The binder covered a mostly helical surface of Ribonuclease Z from Aquirufa, where aromatic and aliphatic side chains lay among glutamates, glutamines and lysines, with a loop at one edge. All structures and binding effects here are model predictions, and experiments might show something different.

Target sequence: MDKTAYQSIDHYIESQDVDKHDRLQVIRKIMQQLIPESVEVISYHMPAFKWKGKIVAYFGAFKDHISLFPHASCIEAFQDQSKNYVMSKGTIQFPMNKELPQGLIREMIQFRIQEMELQIKMKKSK

Starting nanobody (VHH) sequence: EVQLVESGGGVVQPGGSLRLSCAASGFTLSRYVMYWYRQAAGIERELIASIYSVGYTKYADSVKGRFTISRDNSENTMYLQMNSLRAEDTGLYYCVKSPQGIGGRGIGDDVWGQGTLVTVSS

Co-folded model of the target and the binder:
């Protein structure tokens, strides 16, 4: 264990380079607005939001970008809308030299909410 | 008023195909998460296919690779293409509207159609 866990999203953001702070706060606010009953957590050493016991998405700052980790299904669902961004199986990168795409991020979090509601519905119908 | 009318059910032999339709009125189908459920006699309703507002689809393992959910937004209609049908696919098939969709989380209950009967007989 080569790093003490961040104690909060505030602590995480304050520990990052100053040029990352505003973008991290924007993503945090989007999450709060879309899922106000969710809880802020630190998981895998980065910010995440937990709702009904499960992670909605992670996000974090890197040297030249901000990443969102909205699970593989969300990345798959948004391939066409996200062609201009670097993506991997569960990750999309938002480079610091471009404007943060708040609309796209909102749509991706909305998709995760829809997906999580469906998972809850499937458990209740069994 | 929100209405869902399923059609296309019928009797088919094992290995056969059917295409179910769900005509929606009173709302724009593509703005909501939509489902197909099925129910065999004496068994709980099973969610078998979903189409999200963004167009992404998901399937239950029991039908994956055999069934395809789709929609035609100009006709406000959802479809279920069912191929390689098996006896265990027999049941009443329901089109279902979720209150979840564009603009976030909706309030209220799912809206169900009346169902269309599919019988797969050997």
């Amino acid at each position: 264990m080569d790093k003490t866990a961040y104690q909060s999203i505030d602590h995480y953001i304050e520990s990052q380079d100053v040029d990352k702070h505003d973008r991290l706060q924007v993503i945090r606010k989007i999450m709060q607005q879309l899922i106000p009953e969710s809880v802020e957590v630190i998981s895998y050493h980065m910010p995440a939001f937990k709702w009904k016991g499960k992670i909605v998405a992670y996000f974090g700052a890197f040297k030249d970008h901000i990443s969102l980790f909205p699970h593989a299904s969300c990345i798959e669902a948004f391939q066409d809308q996200s062609k201009n961004y670097v993506m991997s199986k569960g990750t999309i990168q938002f480079p610091m030299n471009k404007e943060l795409p708040q609309g796209l991020i909102r749509e991706m979090i909305q998709f995760r909410i829809q997906e999580m509601e469906l998972q809850i519905k499937m458990k209740k119908s069994k | 008023e929100v209405q869902l009318v399923e059609s296309g059910g019928g009797v088919v032999q094992p290995g056969g195909s059917l295409r179910l339709s769900c005509a929606a009125s009173g709302f724009t189908l593509s703005r909501y998460v939509m489902y197909w459920y099925r129910q065999a006699a004496g068994i709980e309703r099973e969610l078998i296919a979903s189409i999200y507002s963004v167009g992404y689809t998901k399937y239950a393992d029991s039908v994956k690779g055999r069934f395809t959910i789709s929609r035609d937004n100009s006709e406000n209609t959802m479809y279920l293409q069912m191929n390689s049908l098996r006896a265990e696919d027999t049941g009443l098939y329901y089109c279902v509207k979720s209150p979840q969709g564009i603009g976030g989380r909706g309030i209220g209950d799912d809206v169900w159609g009346q169902g269309t009967l599919v019988t797969v007989s050997s």

Numbering is sequential along each chain and follows no antibody scheme, and residues belong to the binder unless marked as the target's. Each design was made from, and compared with, the best one so far, called the incumbent.

V54Q+D110V strongly underperformed the starting nanobody in silico. In CDR2, Val54 had rested against target Phe78 and Phe111, while Asp110 in CDR3 had formed a salt bridge with target Lys121. The design could not be placed reliably on the target. Either a polar amide against aromatic rings or the loss of the charge pair could have been responsible.

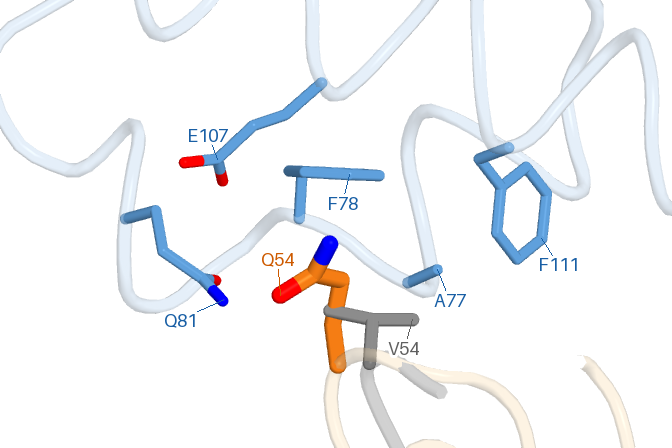
V54Q is shown near target Phe78 and Phe111, with the old side chain in gray, the new one in orange and target residues in blue. Only one of the repeated predictions is pictured each time, with dashes for its possible hydrogen bonds; the text goes by what most predictions agree on, which may be fewer bonds.

Y52R+Q100G was heavily disfavored by the calculation. Tyr52 in CDR2 had lain against target Phe111, Gln114, Glu115 and Leu118, and Gln100 in CDR3 against target Glu117. No dependable binding geometry emerged. Arginine may have suited the partly hydrophobic site poorly, and glycine removed a contacting side chain.

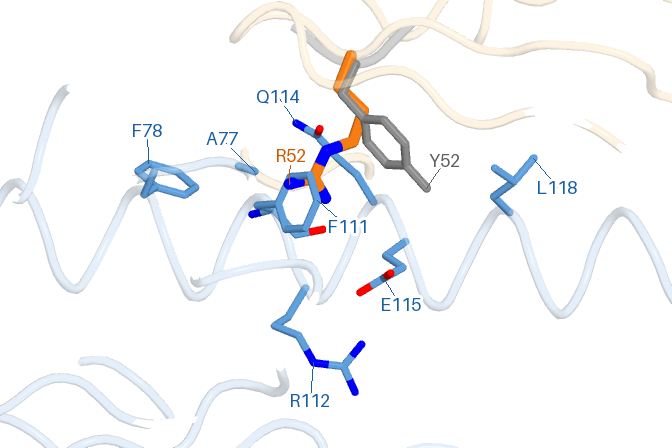
Y52R is shown near target Phe111, Gln114, Glu115 and Leu118, with the variant laid onto the earlier pose.

Y56I+G104Y was about as likely to bind as the incumbent, by the model, and was not retained. Tyr56 in CDR2 had hydrogen-bonded to target Glu76 and touched target Ala77 and Phe111. Ile56 gave up the glutamate and reached target Phe78, while Val54 left its aromatic partners. In CDR3, Gly104 had grazed target Gln110, and Tyr104 found no lasting partner. New hydrogen bonds elsewhere, to target Gln114 and Lys121, may have offset the losses.

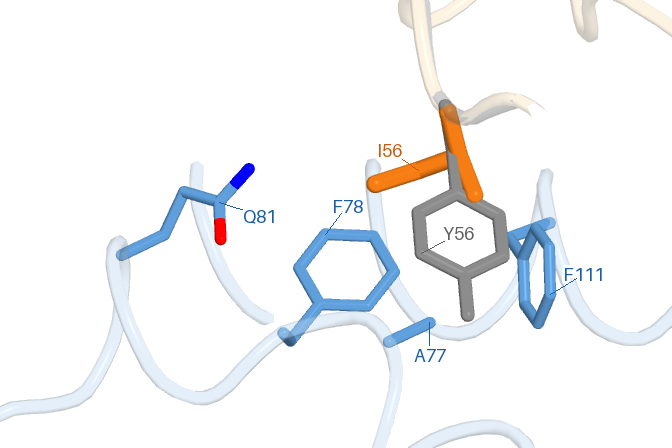
Y56I is shown near target Ala77, Phe78 and Phe111, with the old binder laid onto the new pose.

Y52F was predicted to stabilize the complex greatly and became the incumbent. Phe52 kept the same neighbors, target Phe111, Gln114, Glu115 and Leu118. Ser53 gained a backbone hydrogen bond to target Gln114, and framework Leu47 lost touch with target Leu118. Since only a hydroxyl was removed, a plausible explanation is that the ring fitted well but its polar tip was costly to bury without a partner.

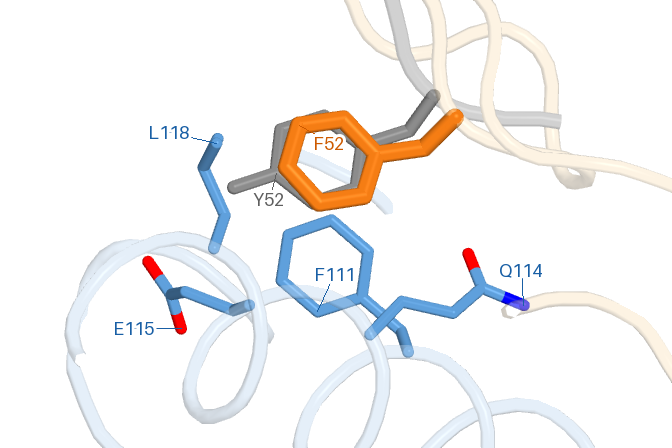
Y52F is shown against target Phe111, Gln114, Glu115 and Leu118.

Y35Q+G104Y underperformed the new incumbent in silico. Tyr35 in CDR1 had packed against target Leu118 and Lys121, whereas Gln35 only hydrogen-bonded to the lysine, as framework Tyr37 now did too. Tyr104 again made no lasting contact, and Ser53 and Gly101 lost backbone hydrogen bonds to target Gln114. The added polar contacts apparently did not replace the ring's packing, although neither substitution was tested alone.

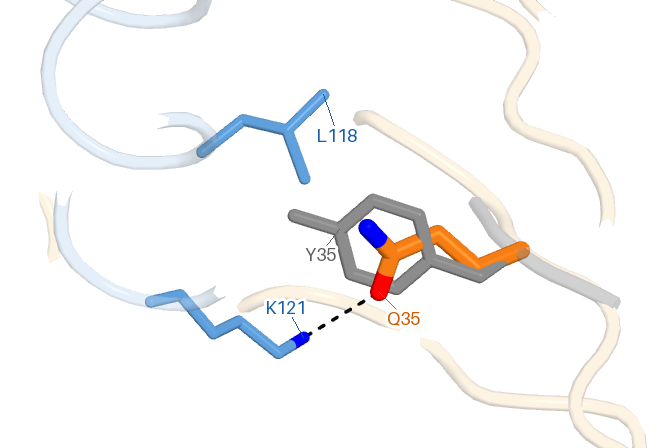
Y35Q is shown beside target Leu118 and Lys121.

With S50D+F52L, the nanobody was far less likely to bind, by the model. Ser50 in CDR2 had lightly touched target Leu118, which the Phe52 ring also covered, and the design had no trustworthy placement. A carboxylate beside that leucine would probably be unfavorable, and Leu52 may have filled the ring's space incompletely.

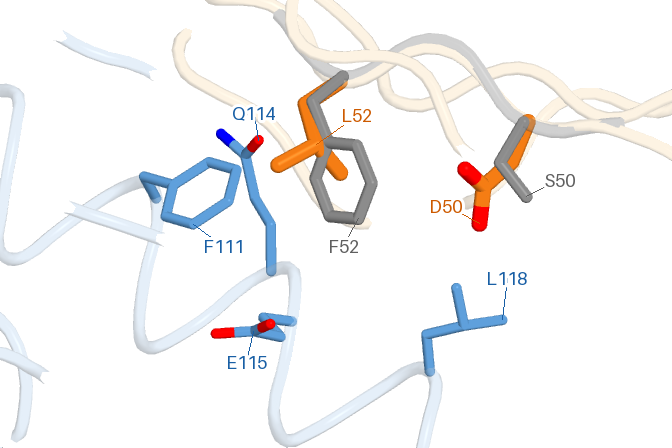
S50D+F52L is shown near target Phe111 and Leu118, with the variant laid onto the earlier pose.

The calculation disfavored Q100L+G101I. Leu100 lost the contact that Gln100 had made with target Glu117. Ile101 took over that packing but lacked the backbone hydrogen bond from Gly101 to target Gln114. Ser53 also lost its backbone bond to that glutamine, and Arg105 its salt bridge to target Glu117, so the polar losses may have outweighed the new packing.

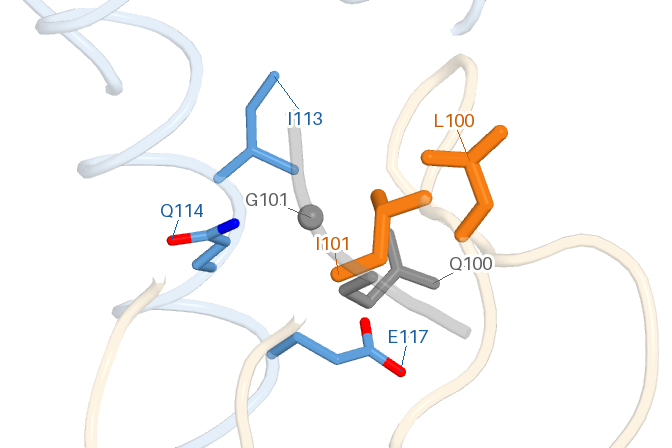
Q100L+G101I is shown near target Ile113, Gln114 and Glu117, with the old binder laid onto the new pose.

Y35G+R105Y was predicted to destabilize the complex. Gly35 had no side chain to lay against target Leu118 and Lys121. Arg105 in CDR3, although close to the like charge of target Lys52, had paired with target Glu37 and Glu117 and leaned on target Trp51 and Ile113. Tyr105 merely brushed the surface. Lost packing and lost salt bridges may both have contributed.

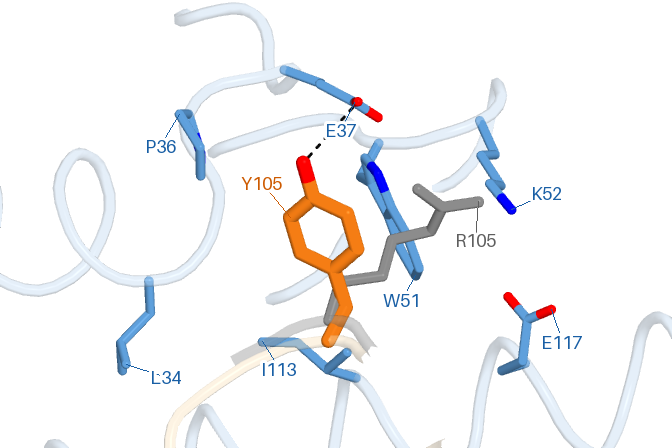
R105Y is shown among target Glu37, Trp51, Lys52, Ile113 and Glu117.

S98M+G101I outperformed the incumbent in silico and was carried forward with Y52F. Ser98 in CDR3 had made no lasting contact, but Met98 lay along target Gln114, Glu117, Leu118 and Lys121. The binder shifted, and Ile101 packed against target Ile113 and Glu117, with its backbone hydrogen bond going to target Gln110 instead of Gln114. Gly104 bonded backbone to backbone with target Leu34, and Val33 and Leu47 reached target Leu118, while Ser53 lost its hydrogen bonds to target Gln114. Flexible methionine plausibly filled unused space over the leucine and the hydrocarbon stems of its neighbors. G101I had fared differently beside Q100L, so the gain could be assigned only to the pair.

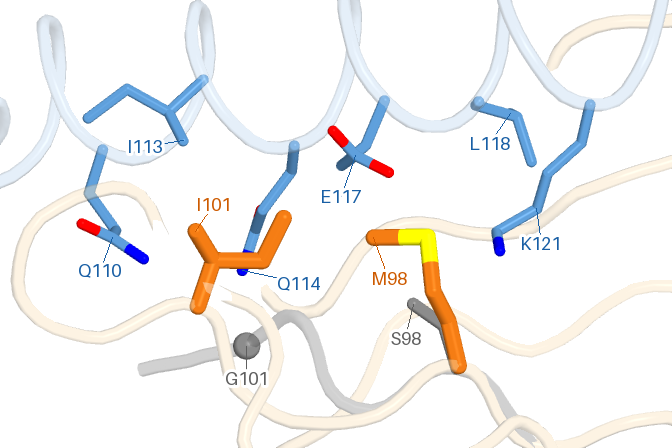
S98M+G101I is shown along target Ile113, Gln114, Glu117, Leu118 and Lys121, with the old binder laid onto the new pose.

By the model, F52R+G104I made binding much less likely. Phe52 had covered the site between target Phe111 and Leu118, and Gly104 had bonded to the backbone of target Leu34. As with the earlier Arg52 design, no reliable complex was obtained. This suggested that charge was unwelcome there, although a branched residue at 104 could also have distorted CDR3.

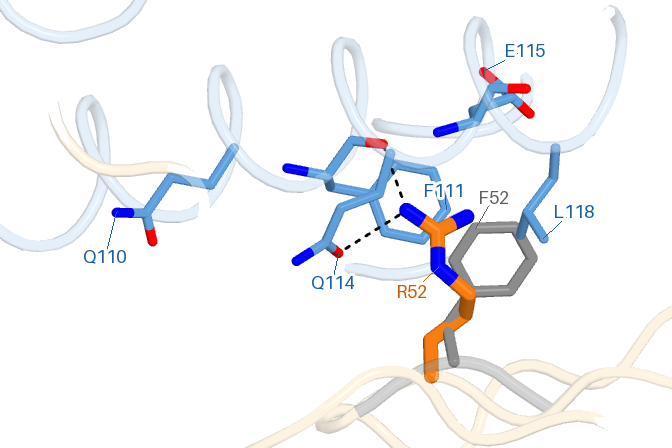
F52R is shown near target Phe111, Gln114, Glu115 and Leu118.

G103R+D109P, both in CDR3, was disfavored by the calculation. Gly103 had skimmed target Gln33, Leu34 and Pro36, and Arg103 settled against that proline. Position 109 made no persistent contact before or after. The contacts did not explain the result.

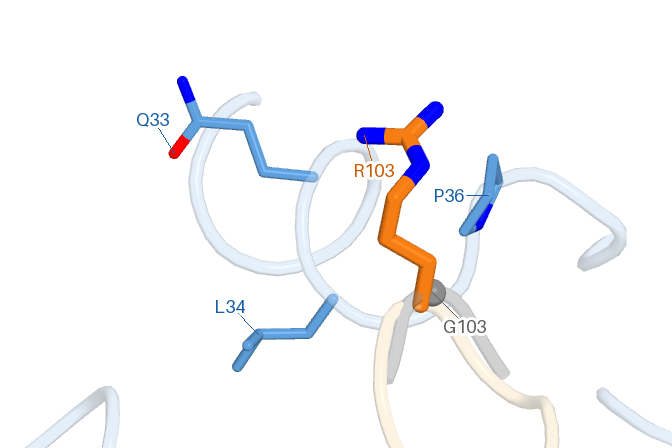
G103R is shown beside target Gln33, Leu34 and Pro36.

V54L underperformed in silico by a wide margin. Val54 had touched both target Phe78 and Phe111, but Leu54 kept only the former. Leu47 also left target Leu118, although Ile101 reached target Gln114. Because the side chain stayed hydrophobic, the penalty probably reflected shape, with compact, beta-branched valine fitting where the longer leucine could not.

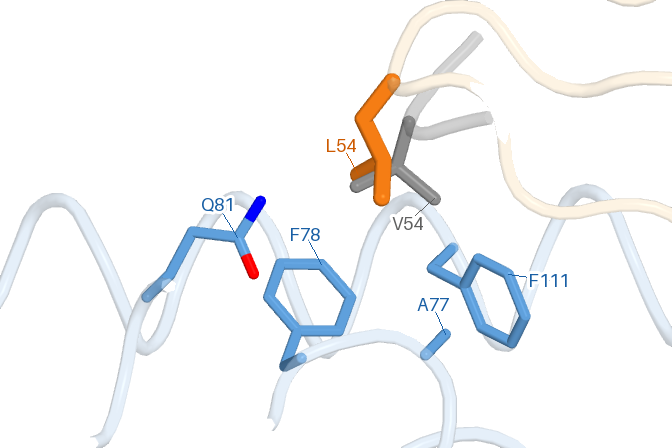
V54L is shown against target Ala77, Phe78, Gln81 and Phe111.

For F52M+K58M, the prediction was a less stable complex. Met52 kept the partners of Phe52. In CDR2, Met58 exchanged the salt bridge between Lys58 and target Glu115 for packing along target Glu115, Leu118, Gln119 and Met122. Among other changes, Tyr56 lost its hydrogen bond to target Glu76. Wider nonpolar contact apparently did not make up for losing the charge pair, the flat ring or both.

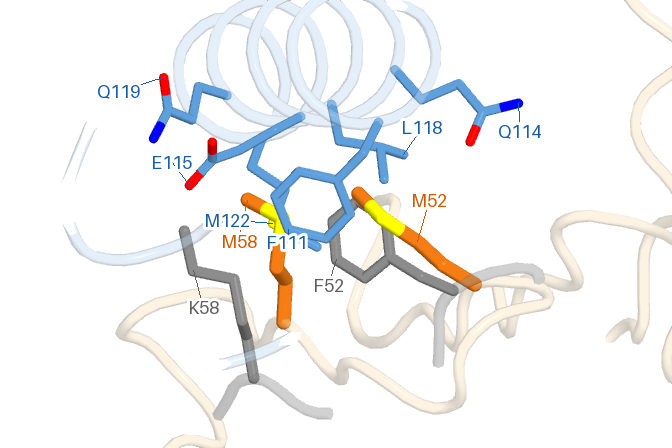
F52M+K58M is shown along target Phe111, Glu115, Leu118, Gln119 and Met122.

The calculation strongly disfavored F52M+V54T. Here Met52 no longer reached target Leu118, and Thr54 kept target Phe78 but lost target Phe111. Threonine resembles valine in shape, so its hydroxyl may have been a poor match for the aromatic patch, though its effect could not be separated from that of Met52.

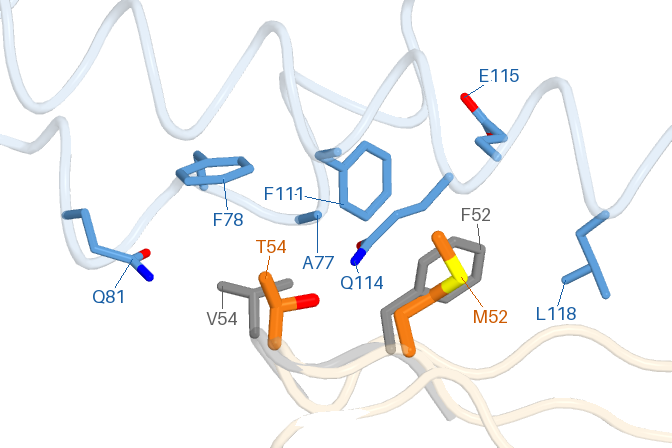
F52M+V54T is shown near target Phe78, Phe111 and Leu118.

S53P+G106P was favored by the calculation, and this design became the incumbent. Pro53 in CDR2 only grazed target Gln114, as Ser53 had. Pro106 in CDR3 lightly touched target Glu117, where glycine had made no lasting contact, and Tyr56 lost its hydrogen bond to target Glu76. These contacts did not account for the gain. One or both prolines may have stiffened the loops in a shape suited to the target.

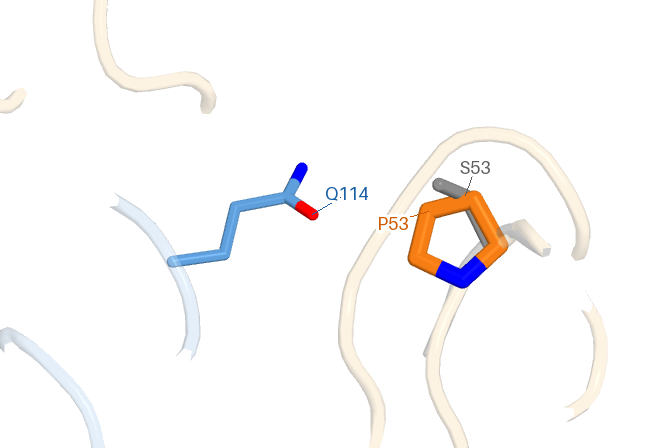
S53P is shown beside target Gln114.

D110G was predicted to destabilize the complex severely. Asp110 had both packed against target Lys121 and formed a salt bridge with it, and Gly110 did neither. Val33, Tyr37 and Met98 also lost contact with target Leu118, Ser125 and Gln114, respectively. The aspartate therefore seemed to anchor this end of the interface, although added loop flexibility may have contributed to the loss.

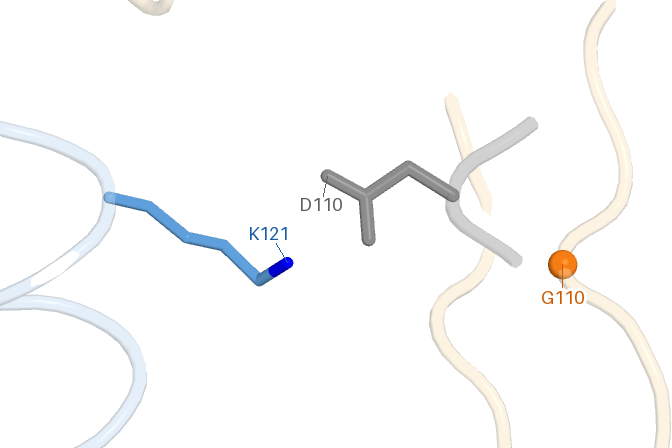
D110G is shown beside target Lys121.

F52M+P53H underperformed the incumbent in silico. Met52 retained target Phe111, Gln114 and Glu115 but lost target Leu118, and His53 gave up the light touch of Pro53 on target Gln114. Poorer coverage of the helix or the loss of proline's rigidity could explain the outcome.

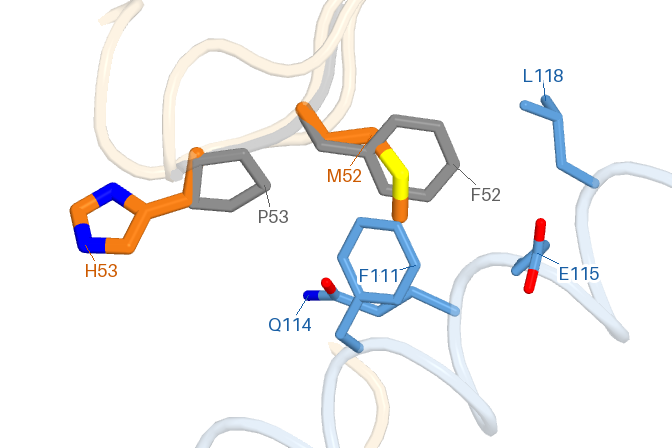
F52M+P53H is shown near target Phe111, Gln114, Glu115 and Leu118.

The best design overall carried Y52F+S53P+S98M+G101I+G106P. It far outperformed the starting nanobody in silico, and its interface was modelled with confidence.

Final sequence: EVQLVESGGGVVQPGGSLRLSCAASGFTLSRYVMYWYRQAAGIERELIASIFPVGYTKYADSVKGRFTISRDNSENTMYLQMNSLRAEDTGLYYCVKMPQIIGGRPIGDDVWGQGTLVTVSS

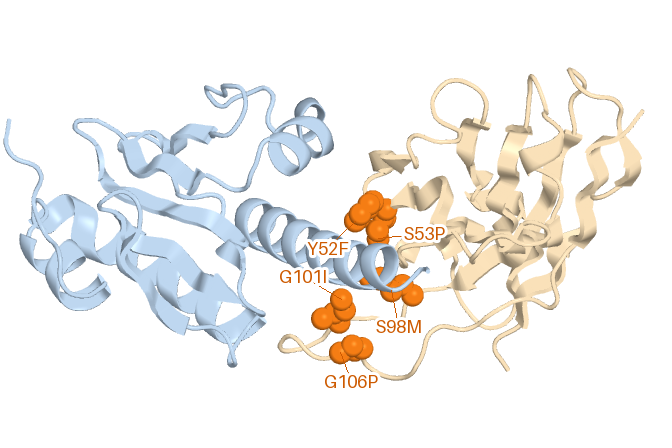
The whole final complex is shown with the target in pale blue, the binder in pale orange and side chains that differ from the start as orange spheres.

The predictions favored a binder that laid closely fitted nonpolar side chains along the target helix from Gln110 to Met122, with charge pairs at the margins. Single substitutions gave the clearest evidence: phenylalanine at binder position 52 against target Phe111 and Leu118, compact valine at 54 against target Phe78 and Phe111, and aspartate at 110 opposite target Lys121. Paired substitutions supported Met98 with Ile101 along the helix, and Pro53 with Pro106 in the loops. Less directly, they supported keeping Tyr35 on target Leu118 and Lys121, Gly104 beside the backbone of target Leu34, and positive Lys58 and Arg105 opposite target Glu115 and Glu37, respectively. The calculations argued against a ring hydroxyl at 52, a longer side chain at 54 and removal of the acid at 110. Designs with a nonaromatic residue at 52, a polar one at 54 or an acid at 50 were also disfavored, though each carried a second substitution.